# Antibody mutations against an archaeal 4Fe-4S ferredoxin-type domain-containing protein

Target sequence: MIEIFVDSEKCTGCGECIRVCPKGPRIYRIIGKNGRETVEVVDKSFCIGCTTCVMACKPKAIRLERGW

Starting antibody Fv, with VH and VL each numbered sequentially: VH: EVQLVESGGGLVQPGGSLRLSCAASGFTLGHSSMNWVRQAPGKGLEWVGEIRSSARYDTTHYAESVKGRFTISRDDSKNSLYLQMNSLKTEDTAVYYCARQIPFGYIDDDDGGYSYPWGQGTTVTVSS VL: DIVMTQTPLSLSVTPGQPASISCKSSQSLLFKYYLSLLNWVLQKPGQSPQRLIYEASNRLSGVPDRFSGSGSGTDFTLKISRVEAEDVGVYYCMQSLKPWTFGQGTKLEIK

The two are predicted to dock like this:
């Protein structure tokens, strides 16, 4: 199982993690709160650990870990 | 509160130029893709062009009817979007709106209120 | 370009009765085989456009629940369960998968 961590302080809500991932909109959503948009993980079970989202995230807000 | 305010419209002769502005408040404009849309008198809505967010390197795209004549830009220090219109034609007569792209996968939280308004528009009249 | 076709182009409804507007796209609007990137926009007389529905079926905050969107891929419907006088205006469908394109608009009137 892949663990997905989003640093909400770094995230700008740009949505590139959703666009570059084949299952992006099944894994992530963008939440508006307190006048600010950030990405939230909604179903990590669709993640295969390819790291494309990590590479696309300019503020480096996403990291993946194996949950062995 | 999220707001968009367009300005800079007016009467101009064919071949002339105008620069429209869209001032944004309540969100960081460069974090979103932004669009210009126009509406000729008595007609429907027509997309003019877009500027993508900084995450997408500010790339721009234009409708074929305006390509080469119109240029979209953004000034992050003023949180403002611009539409430079050159070589204007009578067919460009319209009300011009700026509008924010709703992010793909967006979930509207009831705490946030309405966050994706259109502006009130600014009128461009191209006439001899 | 993705062509958006609305039917009907004009609709006259007795207050309190339902209304339904169809929108068809020339290409699938599915993003990642999951999200249909179809919006419904209302322009009331003398006002700027306002969004009602995004991603085919999601109401924006402040939009009354008598408005509902449905459909996926290429065929979409906007329904108003009980039309009120404030609902008059022109309804546009709009796709946002590619550079935006709009339907022709459906003028809703009260009779």

All structures and binding outcomes here are computed predictions, untested by experiment.

## Step 1

Problem: Could VH Ile107Leu boost binding to the target?

Solution: Yes, predicted binding improves, and this variant becomes the current lead. Leucine preserves this CDR-H3 position's backbone hydrogen bond with target Ile30 and its packing against target Arg29. It loses contact with target Ile31, and VH Tyr106 eases off target Ile30, so the contacts do not explain the gain.

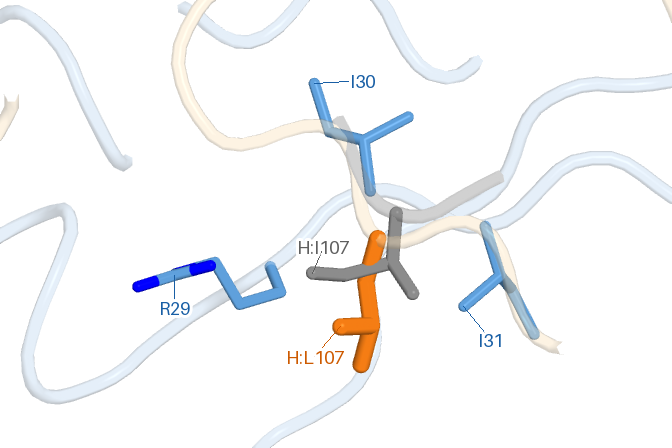
VH Ile107Leu beside target Arg29, Ile30 and Ile31, with the old side chain gray, the new one orange and target residues blue. The close-ups each come from a single predicted structure, whose polar contacts are dashed; the discussion ignores those that don't recur across predictions.

## Step 2

Problem: What is VH Tyr106Met likely to do to binding?

Solution: It likely diminishes binding sharply. The CDR-H3 tyrosine only grazes the target from Arg29 to Gly32, yet methionine leaves the antibody without a reliable placement. The ring may help shape the loop.

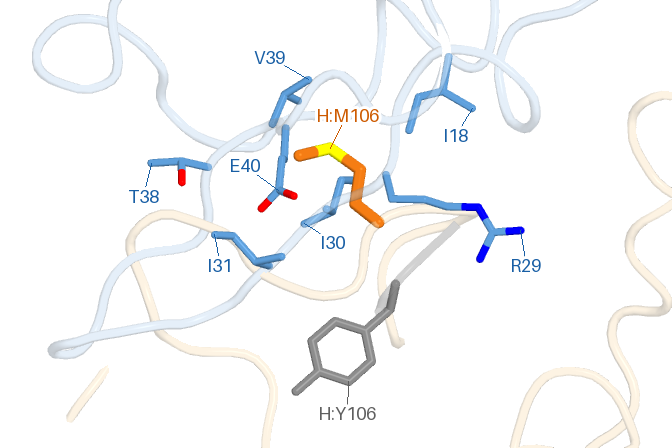
VH Tyr106Met overlaid on the earlier pose, near target Arg29, Ile30 and Ile31.

## Step 3

Problem: Does VH Asp111Gln make the binder less sticky toward the target?

Solution: No, it is predicted to be about equally sticky, and the lead stands. The CDR-H3 aspartate only brushes target Lys33 and glutamine makes no lasting contact, suggesting that this charge contributes little.

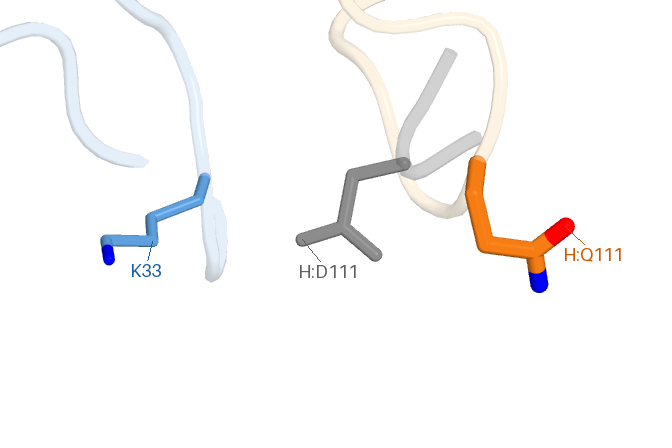
VH Asp111Gln near target Lys33.

## Step 4

Problem: What happens to affinity when VH Ser54Asn is introduced?

Solution: Predicted affinity holds steady, and serine stays. Its backbone, in CDR-H2, hydrogen-bonds to target Lys58, whereas asparagine has no consistent partner. That bond appears dispensable.

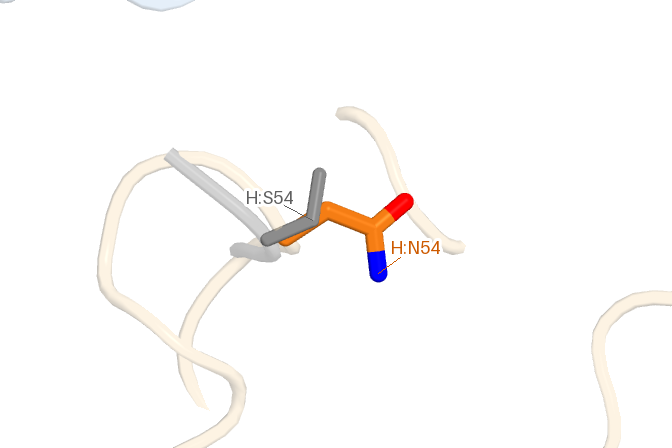
Close-up of VH Ser54Asn.

## Step 5

Problem: Is VL Tyr34Asp tolerated without loss of affinity?

Solution: No, modelled affinity falls, so the mutation is dropped. The CDR-L1 tyrosine rests against target Pro25 and Arg26. Aspartate forms a salt bridge with the arginine but loses the proline, suggesting that the ring's nonpolar packing is worth more than the charge pair.

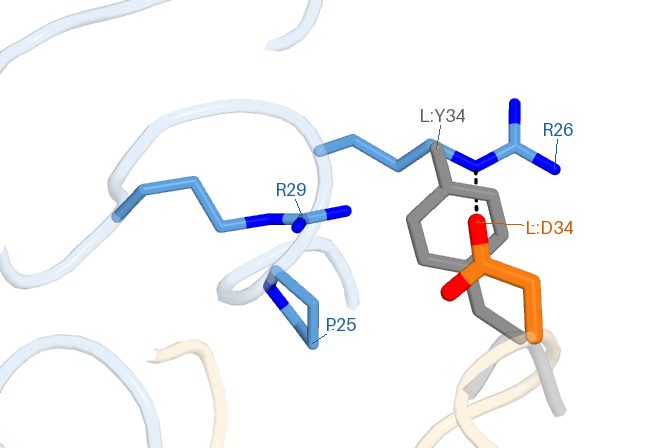
VL Tyr34Asp with target Pro25, Arg26 and Arg29.

## Step 6

Problem: Could VH Arg56Tyr strengthen binding?

Solution: No, it likely weakens binding greatly. The CDR-H2 arginine forms a salt bridge with target Glu16 and lies against target Arg19 despite their like charges. Tyrosine packs against and hydrogen-bonds to target Cys14 and Glu16, but these neutral contacts apparently cannot replace the charge attraction.

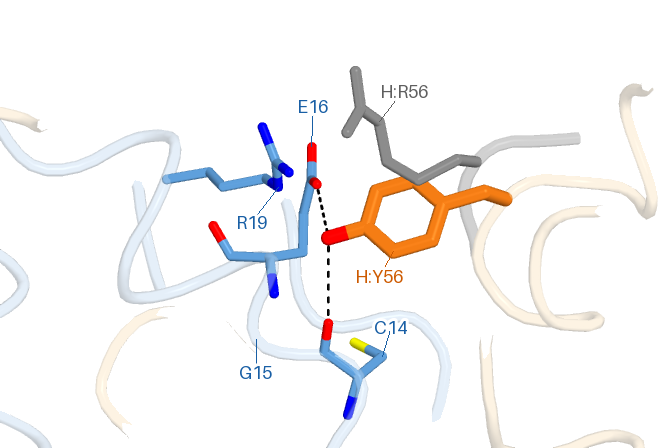
VH Arg56Tyr with target Cys14, Glu16 and Arg19.

## Step 7

Problem: How is VH Gly105Glu likely to affect binding?

Solution: Predicted binding drops steeply. This CDR-H3 glycine hydrogen-bonds, backbone to backbone, with target Ile30, while glutamate yields no dependable complex. Such a close approach probably leaves little room for a side chain.

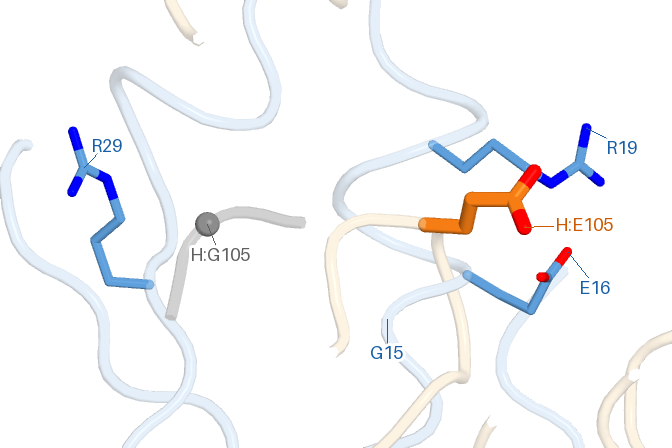
VH Gly105Glu overlaid on the earlier pose, near target Glu16, Arg19 and Arg29.

## Step 8

Problem: With VH Tyr57Asp, does the binder become less sticky?

Solution: No, computed binding is about the same, and tyrosine is retained. Its packing against target Lys58 gives way to a salt bridge with that lysine, seemingly an even trade for CDR-H2.

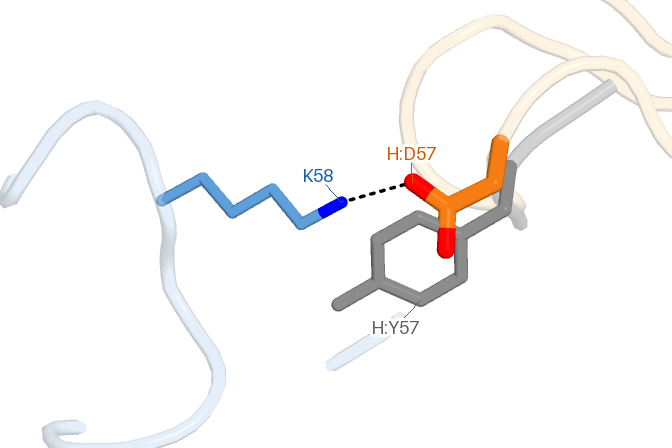
VH Tyr57Asp beside target Lys58.

## Step 9

Problem: What happens to affinity with VH Phe104Pro?

Solution: Predicted affinity rises, making this the current lead. Phenylalanine only skims target Ile18 and Ile30, and proline skims these plus target Arg19.

Elsewhere, VH Arg56, Tyr106 and Leu107 gain packing against target Glu16, Ile30 and Ile31, respectively. Hydrogen bonds from VH Ala55 to target Lys58 and from VL Lys32 to target Cys21 disappear. Proline restricts backbone motion and may hold CDR-H3 in a shape that seats its neighbors better.

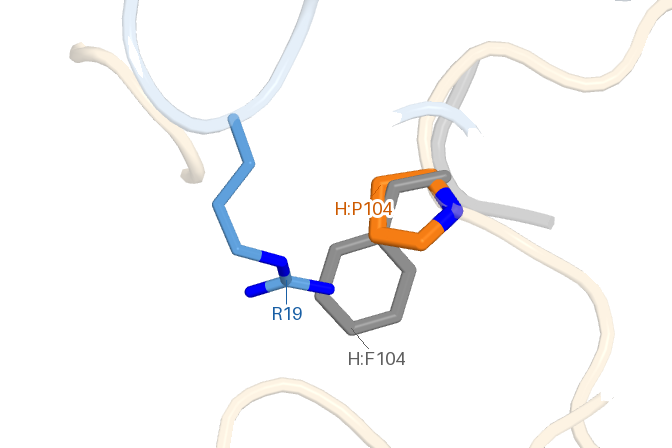
VH Phe104Pro near target Arg19.

## Step 10

Problem: Can the binder take VH Ser54Glu without losing affinity?

Solution: Yes, predicted affinity is essentially unchanged, though the mutation is not kept. The backbone hydrogen bond to target Lys58 persists and VH Ala55 adds its own, while VL Lys32 loses packing against target Cys21. These shifts may cancel out.

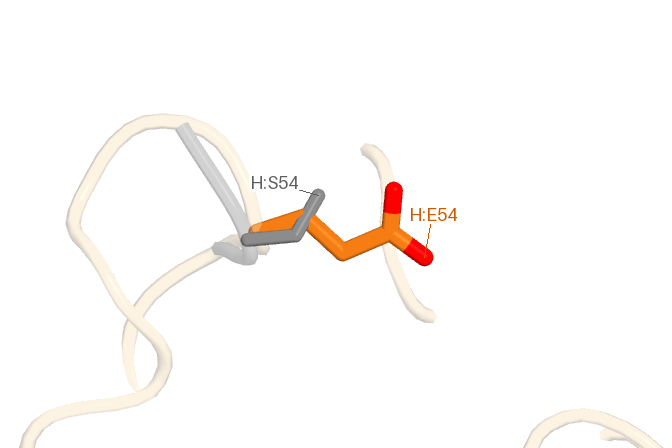
Close-up of VH Ser54Glu.

## Step 11

Problem: Could VL Tyr33Thr boost binding?

Solution: No, binding likely stays level, and the lead is unchanged. Both CDR-L1 residues hardly reach target Arg26, so the ring seems unimportant. VL Lys32 again loses its packing against target Cys21.

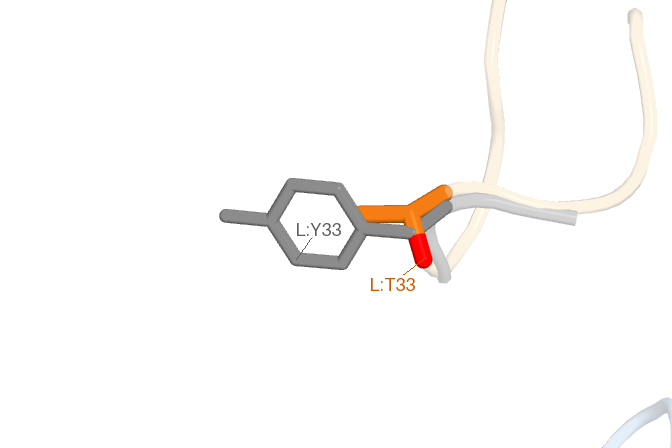
Close-up of VL Tyr33Thr.

## Step 12

Problem: What is VH Ser54Tyr likely to do to binding?

Solution: It likely diminishes binding severely. With serine, the backbone bonds to target Lys58; with tyrosine, the whole binding arrangement becomes uncertain. Since asparagine and glutamate are tolerated, the bulky ring is a plausible cause.

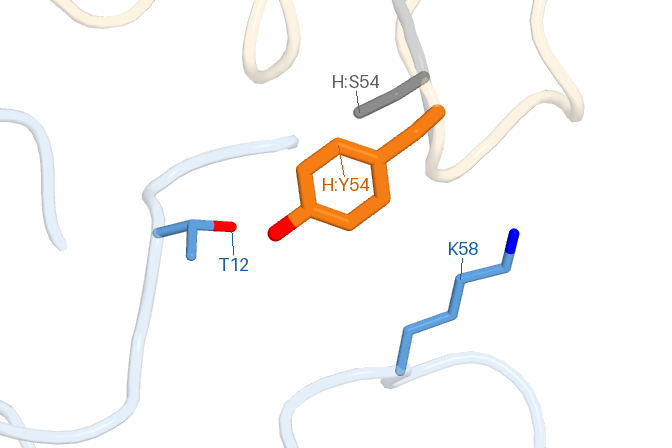
VH Ser54Tyr with target Thr12 and Lys58.

## Step 13

Problem: Does VH Gly105Trp leave the binder less sticky?

Solution: Yes, it is predicted to be far less sticky. Tryptophan keeps the backbone bond with target Ile30 and adds packing against target Ile18, Arg19 and Pro25. However, VL Phe31 loses that isoleucine and proline, and VH Arg56 loses that arginine. The large ring appears to displace established contacts.

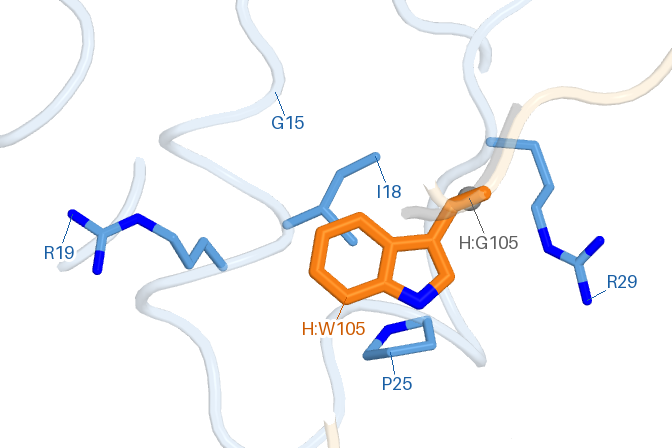
VH Gly105Trp with target Ile18, Arg19 and Pro25.

## Step 14

Problem: What happens to affinity when VL Tyr33Asp is introduced?

Solution: Computed affinity rises, and the variant becomes the current lead. Like tyrosine, aspartate only grazes target Arg26, and VH Tyr106 loses packing against target Ile30, so direct contacts do not account for the gain. Because neutral threonine makes no difference, longer-range attraction to the target arginine is a possible reason.

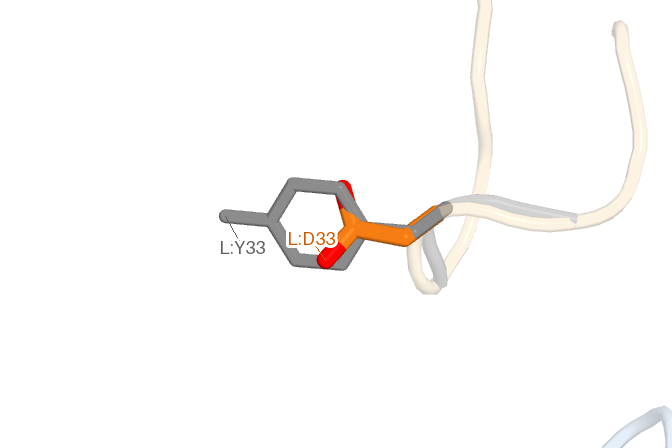
Close-up of VL Tyr33Asp.

## Step 15

Problem: Is VH Gly105Glu tolerated in the current lead?

Solution: No, much of the predicted affinity is lost. Glycine's backbone pairing with target Ile30 again gives way to an uncertain complex. The mutations adopted since step 7 apparently do not relax this constraint.

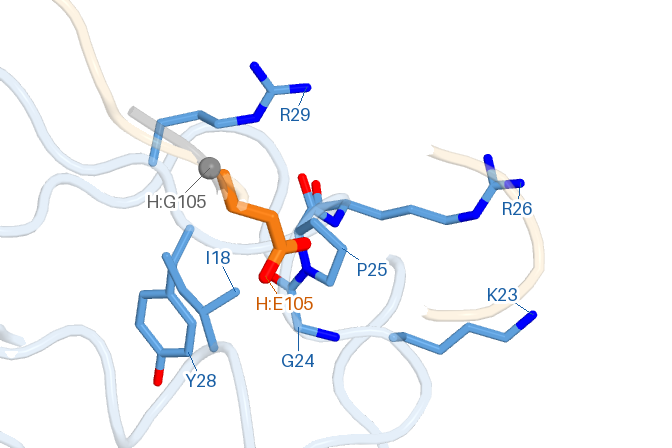
VH Gly105Glu overlaid on the earlier pose, near target Ile18, Pro25, Arg26 and Arg29.

## Step 16

Problem: Could VH His31Asn improve binding?

Solution: No, binding likely stays level, so histidine remains. It sits against target Thr12, whereas asparagine only brushes target Thr12 and Cys14. This CDR-H1 contact seems to carry little weight.

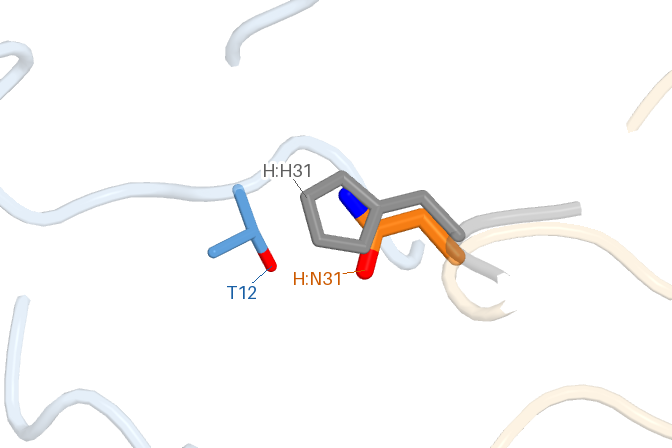
VH His31Asn beside target Thr12.

## Step 17

Problem: What is the likely effect of VH Arg56Trp on binding?

Solution: It likely diminishes binding, and arginine stays. Tryptophan keeps contact with target Arg19 and removes the like-charge pairing, but loses target Glu16. VH Phe27 gains contact with target Gly35, while VH Ser54 loses its bond to target Lys58. As with tyrosine, a neutral ring seems a poor substitute for a flexible positive side chain beside the target glutamate.

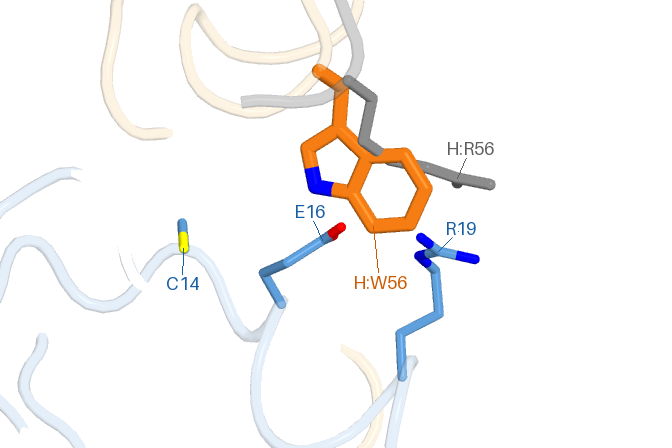
VH Arg56Trp with target Cys14, Glu16 and Arg19.

## What this target wants from a binder

The best design carries VH Phe104Pro + VH Ile107Leu + VL Tyr33Asp. It is predicted to bind far better than the start, with a confidently modelled interface.

Its sequence: VH: EVQLVESGGGLVQPGGSLRLSCAASGFTLGHSSMNWVRQAPGKGLEWVGEIRSSARYDTTHYAESVKGRFTISRDDSKNSLYLQMNSLKTEDTAVYYCARQIPPGYLDDDDGGYSYPWGQGTTVTVSS VL: DIVMTQTPLSLSVTPGQPASISCKSSQSLLFKDYLSLLNWVLQKPGQSPQRLIYEASNRLSGVPDRFSGSGSGTDFTLKISRVEAEDVGVYYCMQSLKPWTFGQGTKLEIK

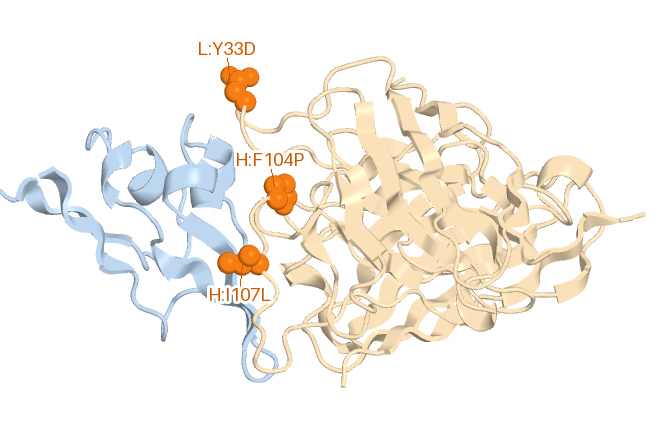
The whole final complex, with the target pale blue, the binder pale orange and side chains that differ from the start as orange spheres.

The predictions favor a CDR-H3 that pairs with the target strand at Ile30 through the backbones of VH Gly105 and Leu107. They prefer proline to phenylalanine at VH 104, tyrosine to methionine at VH 106, and leucine to isoleucine at VH 107. Modelled salt bridges flank this pairing, joining VH Arg100, VH Asp109 and VL Glu55 to target Glu37, Lys33 and Arg29, respectively, although no step tests them.

Around target Pro25, the models favor nonpolar packing from CDR-L1, notably the rings of VL Phe31 and Tyr34, with a negative charge nearby at VL 33. Beside target Glu16, they favor arginine at VH 56. VH positions 31, 57 and 111 each tolerate the substitution tried.

The predictions argue against large or charged side chains at VH 105, aromatic rings at VH 54 or 56, and trading the ring of VL Tyr34 for a salt bridge.